Designing an antibody Fv against an XRE family regulator

The target is an XRE family transcriptional regulator from Staphylococcaceae, or possibly one domain of it. Its site spans two helical stretches and adjoining loops, mixing hydrophobic side chains with lysines and other polar residues.

Target sequence: MTFPEVDTNRIKEIRKKKGISIEQMSNKMGFNSYQGYYKKEVGLRQFSANDISKICLILDVNYEDIFFTPIVTEKETQ

Starting Fv: VH: QVQLVQSGAEVKKPGASVKVSCKAFGYDFTRSQLHWVRQAPGQGLEWVGWIFAIDGTTRYAQKFQGRVTMTRDTSISTAYMELSRLRSDDTAVYYCARYGTSRRPGLDSWGQGTMVTVSS VL: DIQMTQSPSSVSASVGDRVTIACQASQYISNYLNWYQQRPGKAPQLLIYKASNLQSGVPSRFSGSGSGTDFTLTINSLQPEDFATYYCQQSYDSQFTFGGGTKLEIK

In silico complex, binder last:
Amino acid sequence: MTFPEVDTNRIKEIRKKKGISIEQMSNKMGFNSYQGYYKKEVGLRQFSANDISKICLILDVNYEDIFFTPIVTEKETQ
Amino acid sequence: QVQLVQSGAEVKKPGASVKVSCKAFGYDFTRSQLHWVRQAPGQGLEWVGWIFAIDGTTRYAQKFQGRVTMTRDTSISTAYMELSRLRSDDTAVYYCARYGTSRRPGLDSWGQGTMVTVSS
Amino acid sequence: DIQMTQSPSSVSASVGDRVTIACQASQYISNYLNWYQQRPGKAPQLLIYKASNLQSGVPSRFSGSGSGTDFTLTINSLQPEDFATYYCQQSYDSQFTFGGGTKLEIK
């Protein structure tokens, strides 16, 4: 069994396509610095469930749009 | 279906504070961003700030920084706006509005408004 | 912050007319521009989101266009219930701003 993982590259591409800078995204999410958002988007820190809820609102996307397609459940390797 | 119901009108003296409530119905309150927008008599709409219901994160318009506090209580699906050190030019109708879901972005549901009158 | 300038501030028109309202942003906002209708004594209602998308339940006589800094709301074949004040609003920035409004009056 695997749980879906957040596709941070997909978040980045959607943000860029919408013309939203990292600084703007950080401000829209209510972070105190652009570094707080940046580190999460590049994968150095994880987005929280609360972060994902906000991202979906800000970027106007569904949860399905920003998760990896799950690996078939009959395969339990990485 | 979606409904935002606000607390009743308030009359305040200069220097006082006011706290307006906005109770949400018909959707998952925690999956919303709520905005506060005011309108002075005969004037246009003025954005005050927003709050994420999920964790209480806020942003305020610069002119209200230091005088406005937005909070929420998820157990009763209610958002609050408190404005302190009131002056006569704070007299306005105060609206809460929901920032839409991923299918309907924008301020897609509005409360009925709360009249706040600041007079000596 | 991003200033939104609406023109005209008021317009007189007759039932059946075509009316166009302009909104200009002080800087680039892509298509993050919403339009609201406010009838007298009522809360505003979302009319158009993301420059050109009609909100559910909005009549097809309303349309929006534009991107970048210049945006337009058009009402084709004006009806009696369309006499109201219209506001544009940008959602590009984390801090929203509204235009000054355009009051649409009976001629």

All structures and binding effects described here are computed predictions, not experimental results. Binder residues carry H: for the heavy chain or L: for the light chain, target residues have no prefix, and numbering is sequential along each chain.

Initially, CDR-H2 sets H:F52 against M29, K54, L57 and I58, while the CDR-L3 backbone hydrogen-bonds to K28. Each variant is made from, and compared with, the best design so far, called the incumbent.

1. H:F52R+H:S102I+L:K50A is expected to reduce affinity greatly. The edits replace the phenyl ring on the M29 and L57 patch, put a hydrophobic group beside D60, and remove the salt bridge from L:K50 to D60. No reliable pose emerges. Arginine may be unwelcome near K54, but any of these changes could contribute.

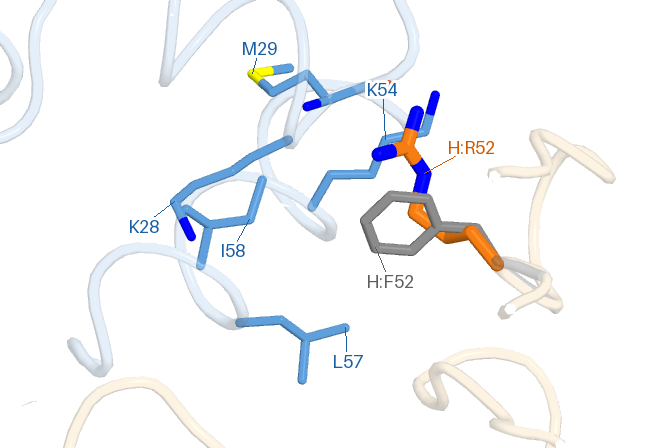
H:F52R is overlaid on the incumbent's pose, with the old side chain gray, the new one orange, and target residues including M29, K54 and L57 blue. These views use one predicted model apiece and draw its polar contacts as dashes; the text goes by what most predictions agree on, which may be fewer bonds.

2. With H:F52Y+H:T57D, a large reduction in affinity is expected. H:T57 originally rests on G30 and hydrogen-bonds to K54. Aspartate could in principle pair with that lysine, yet the variant cannot be placed confidently. Burying a carboxylate here, or a tyrosine hydroxyl on the hydrophobic patch, may be costly.

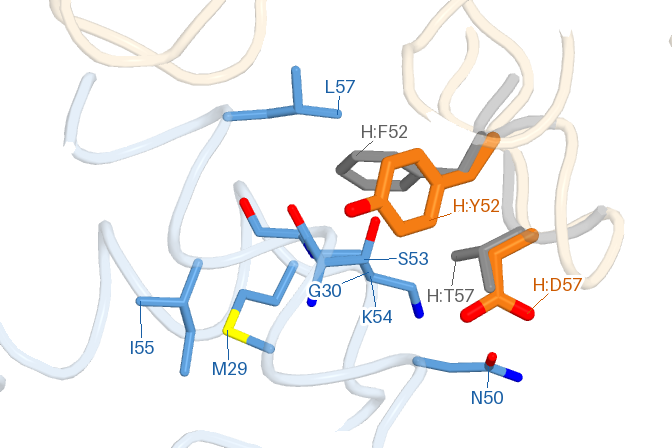
H:F52Y+H:T57D is overlaid on the incumbent's pose near M29, G30, K54 and L57.

3. H:W50Y+H:R59G is predicted to reduce affinity sharply. In the incumbent, H:W50 lies against K28, while H:R59 covers G30 and hydrogen-bonds to the F31 backbone. The new arrangement is uncertain, but a smaller ring and a missing side chain plausibly leave this stretch poorly supported.

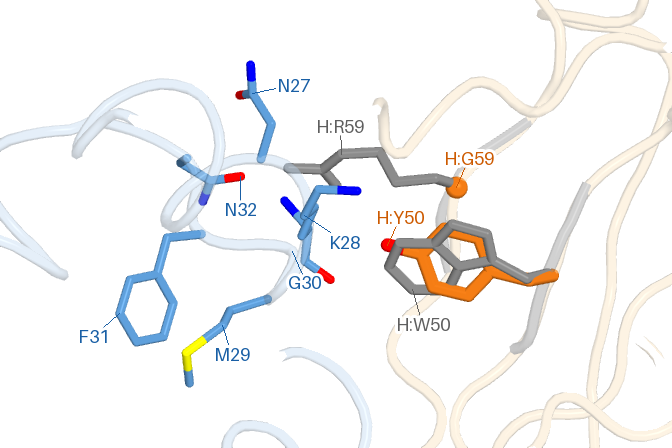
H:W50Y+H:R59G is superimposed on the incumbent's pose beside K28, G30 and F31.

4. For H:F52T+L:Y32P+L:K50Q, expected affinity falls steeply. Threonine is probably too small to cover the patch under H:F52, and glutamine cannot preserve the salt bridge to D60. L:Y32 only grazes K18 and I20, although proline could distort its loop. There is no dependable pose to distinguish these possibilities.

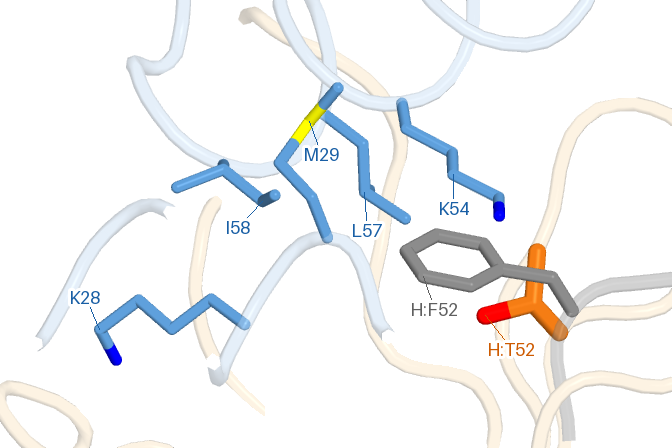
H:F52T is shown with K28, M29, K54, L57 and I58.

5. H:G100A+L:D93R is expected to reduce affinity. H:G100 makes marginal contact with L57, and L:D93 hydrogen-bonds to K28 through its backbone. The variant's contacts are unresolved; arginine may repel K28, or alanine may restrict the shape of CDR-H3.

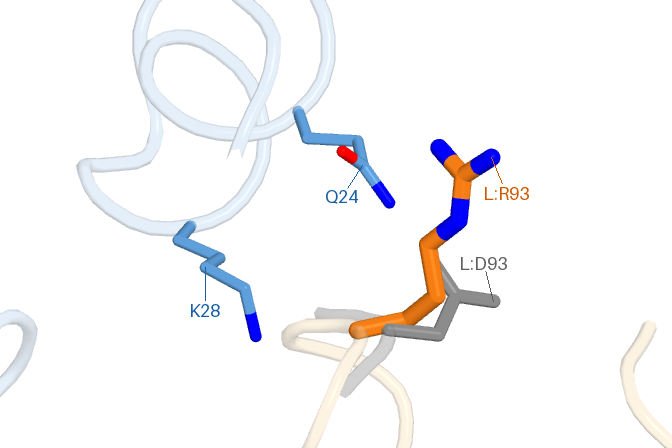
L:D93R is overlaid on the incumbent's pose near Q24 and K28.

6. H:T30Y+H:Q33M brings a large predicted reduction in affinity. The original CDR-H1 residues merely brush S53 and L57, respectively, and the variant has no trustworthy pose. Such faint contacts do not explain the size of the loss.

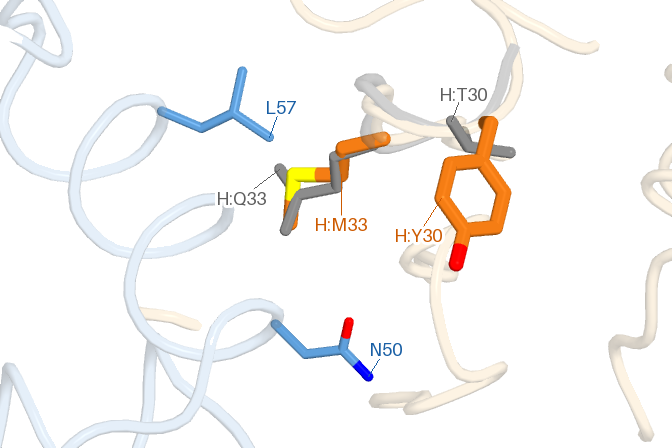
H:T30Y+H:Q33M is shown with N50 and L57.

7. H:R31K+H:R103S is expected to enhance affinity, and this variant replaces the starting design as the incumbent. H:R31 skims L57 and Y63, whereas H:K31 skims S53 and L57. H:S103, like the arginine before it, hardly meets D60. Both side chains become shorter, but the contacts offer no clear reason for the gain.

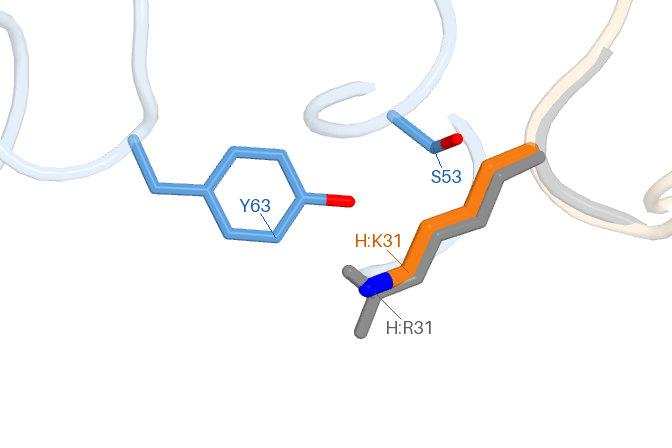
H:R31K is shown with S53 and Y63.

8. L:S30G+L:Q95F is predicted to reduce affinity, so neither edit is kept. Neither position holds a persistent contact with the target before or after, leaving the loss unexplained.

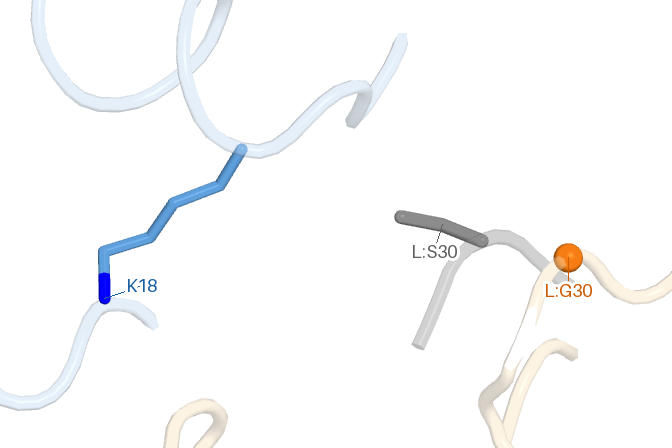
L:S30G is shown with K18.

9. With H:W50N+H:F52D+L:Y92F, affinity is expected to drop greatly. The incumbent sets aromatic rings against K28 and the hydrophobic patch, while L:Y92 lies on Q24 and hydrogen-bonds to Q24 and K28. No convincing pose remains. Trading both heavy-chain rings for small polar groups is a plausible cause, though no edit is tested alone.

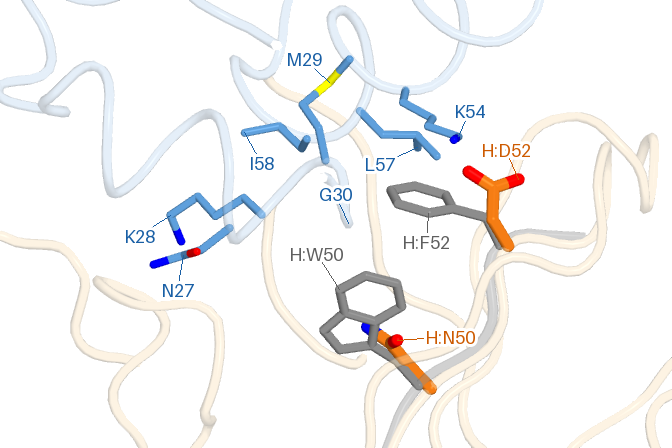
H:W50N+H:F52D is overlaid on the incumbent's pose near K28, M29, K54 and L57.

10. H:S32D+H:T57H is expected to reduce affinity severely. H:S32 lightly touches L57, and H:T57 fits against G30 while hydrogen-bonding to K54. The variant's placement is unclear, but a charge beside leucine or a bulky ring in threonine's space could be unfavorable.

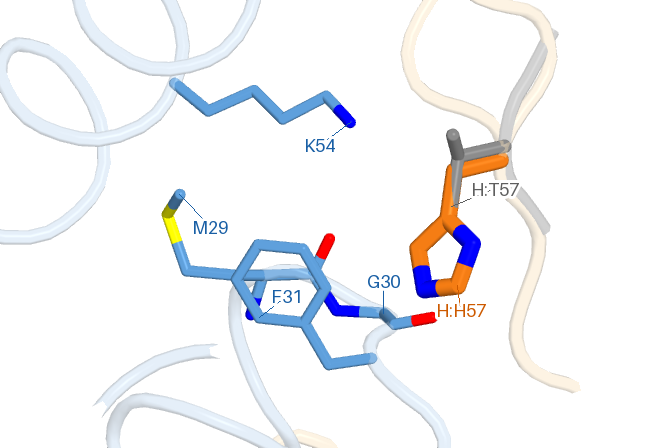
H:T57H is superimposed on the incumbent's pose with M29, G30, F31 and K54.

11. For L:D93W+L:Q95F, the prediction is enhanced affinity, and both edits are carried forward. Where L:D93 offered a backbone hydrogen bond to K28, L:W93 spreads across E23, Q24 and N27. L:F95 now grazes N27. New backbone hydrogen bonds link L:Y92 to Q24 and L:S94 to N27, and H:W50 gains packing on G30 as H:T57 loses it. The broad indole probably suits this helix face, since polar side chains also offer carbon surfaces for packing, although its effect is not isolated.

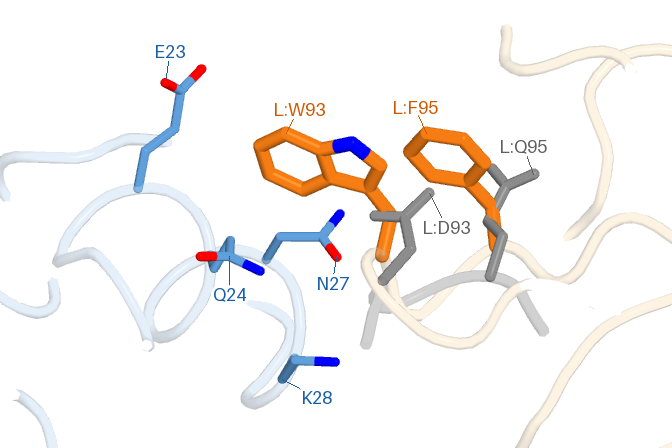
L:D93W+L:Q95F is shown with E23, Q24, N27 and K28.

12. H:D55Y+H:R59Q+L:S94H is predicted to reduce affinity greatly. The edits strike the salt bridge from H:D55 to K54, the hydrogen bond from H:R59 to the F31 backbone, and the hydrogen bonds between L:S94 and N27. The new geometry is undetermined, but the replacements probably lack the charge, reach or compactness these interactions need.

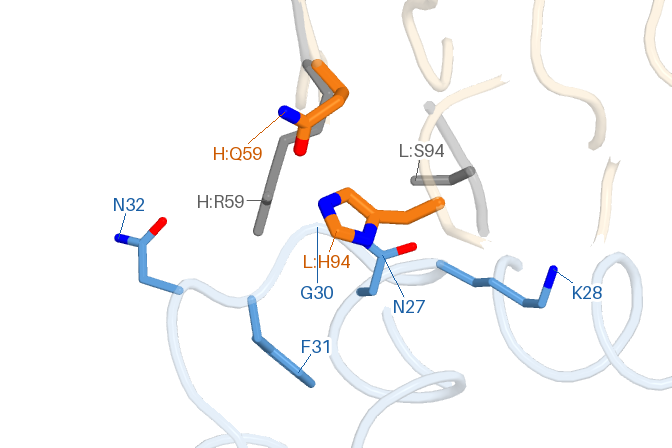
H:R59Q+L:S94H is overlaid on the incumbent's pose near N27, K28, G30 and F31.

13. H:T30L+L:Y92F gives a large expected reduction in affinity. H:T30 scarcely reaches S53, while L:Y92 rests on Q24 and uses its backbone to hydrogen-bond to Q24 and K28. Phenylalanine could retain those interactions, yet no reliable pose results. Together with variant 6, this casts suspicion on enlarging H:T30.

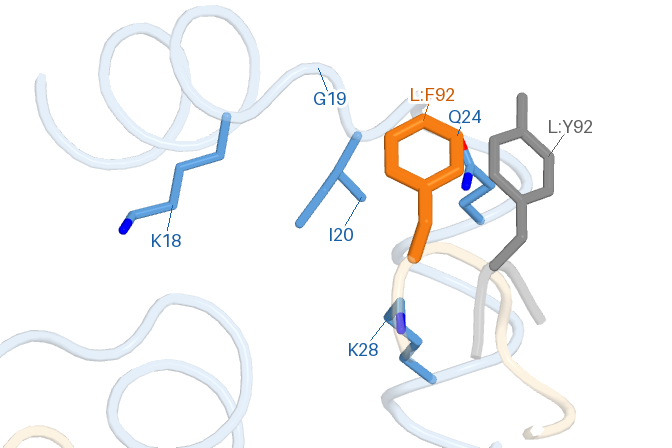
L:Y92F is shown with K18, G19, I20, Q24 and K28.

14. With H:F52Y+H:I54W+H:S102Y, predicted affinity is much reduced. H:F52 occupies the hydrophobic patch, H:I54 lies against N50 and K54, and H:S102 skirts the stretch from L57 to D60. Every replacement is larger, so crowding is a reasonable inference, though the variant cannot be positioned with confidence.

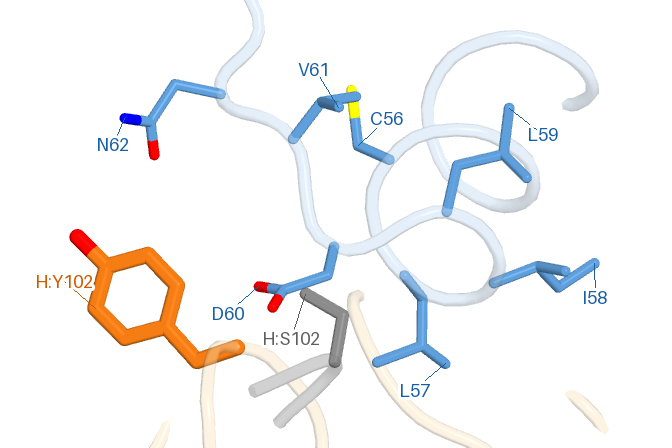
H:S102Y is overlaid on the incumbent's pose beside target residues C56 through N62.

15. L:S30G+L:Y32D+L:Y92F is expected to enhance affinity and becomes the incumbent. L:F92 keeps the packing on Q24 and the backbone hydrogen bonds to Q24 and K28, suggesting that the hydroxyl is dispensable here. L:D32 exchanges tyrosine's hydrogen bond to the K18 backbone for a faint contact with Q24, L:G30 still makes no lasting contact, and H:F52 loses its packing on I58. A negative charge might suit the lysine-rich surroundings, but the contacts alone do not account for the gain.

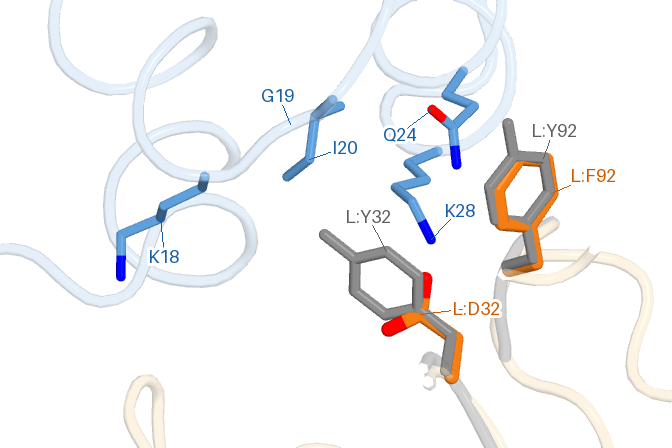
L:Y32D+L:Y92F is shown with K18, G19, I20, Q24 and K28.

16. H:S102T+H:S103R+L:W93M is predicted to reduce affinity sharply. H:T102 remains peripheral, and H:R103 replaces serine's packing on D60 with a backbone hydrogen bond. L:M93 still meets E23, Q24 and N27, but perhaps supports the loop less well than a rigid ring. L:S94 gains packing on N27 while losing its packing on K28 and its hydrogen bond to the N27 backbone, and H:W50 no longer rests on G30.

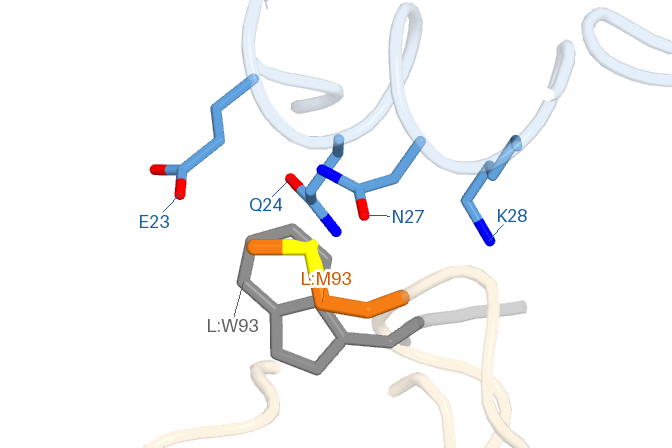
L:W93M is shown with E23, Q24, N27 and K28.

17. For H:I54V+L:S91D+L:W93M, a large reduction in affinity is expected. The shorter H:V54 retains K54 but loses N50, while L:D91 and L:M93 keep their predecessors' partners. New contacts join H:F52 to K28, H:T57 to G30 and L:D32 to Q24. However, backbone hydrogen bonds from L:F92 to K28 and L:S94 to N27 disappear, as does the packing of H:W50 on G30. The resemblance to variant 16 implicates methionine without isolating it.

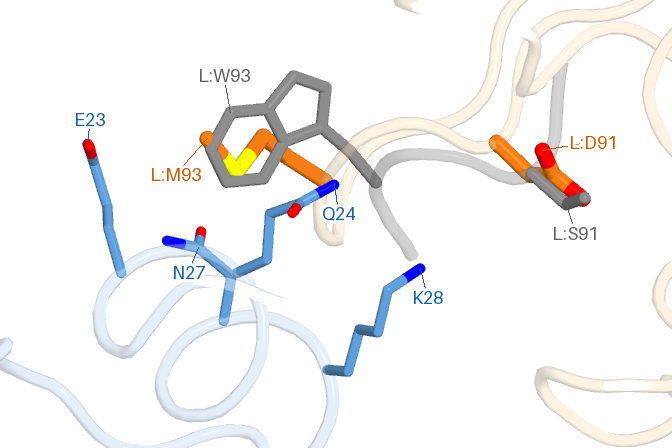
L:S91D+L:W93M is shown with E23, Q24, N27 and K28.

The best design overall is variant 15, which is expected to have greatly enhanced affinity relative to the start. It carries H:R31K+H:R103S+L:S30G+L:Y32D+L:Y92F+L:D93W+L:Q95F, and its interface is modelled with confidence.

Final Fv: VH: QVQLVQSGAEVKKPGASVKVSCKAFGYDFTKSQLHWVRQAPGQGLEWVGWIFAIDGTTRYAQKFQGRVTMTRDTSISTAYMELSRLRSDDTAVYYCARYGTSSRPGLDSWGQGTMVTVSS VL: DIQMTQSPSSVSASVGDRVTIACQASQYIGNDLNWYQQRPGKAPQLLIYKASNLQSGVPSRFSGSGSGTDFTLTINSLQPEDFATYYCQQSFWSFFTFGGGTKLEIK

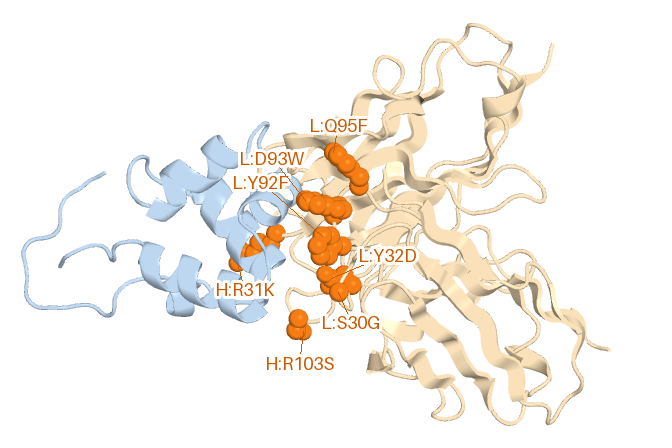
The final complex shows the target in pale blue, the binder in pale orange, and side chains that differ from the start as orange spheres.

Against this target, the predictions favor an interface carried by CDR-H2 and CDR-L3. In the heavy chain, they favor the nonpolar ring of H:F52 on M29, K54 and L57, with branched H:I54, acidic H:D55 and the small hydrogen-bonding H:T57 gathered around K54. Aromatic H:W50 and long, basic H:R59 hold the loop at G30, while H:Y99 and H:S103 add packing on L57 and D60.

In the light chain, the predictions favor aromatic L:F92 and L:W93 along the helix bearing Q24, a compact L:S94 hydrogen-bonding to N27, and a loop shape that offers the backbones of L:S91 and L:F92 to K28. They disfavor variants that replace the CDR-H2 contact residues, enlarge H:T30 or H:S102, or exchange L:W93 for methionine. Because every variant combines edits, these preferences are firmer for the combinations than for any single position.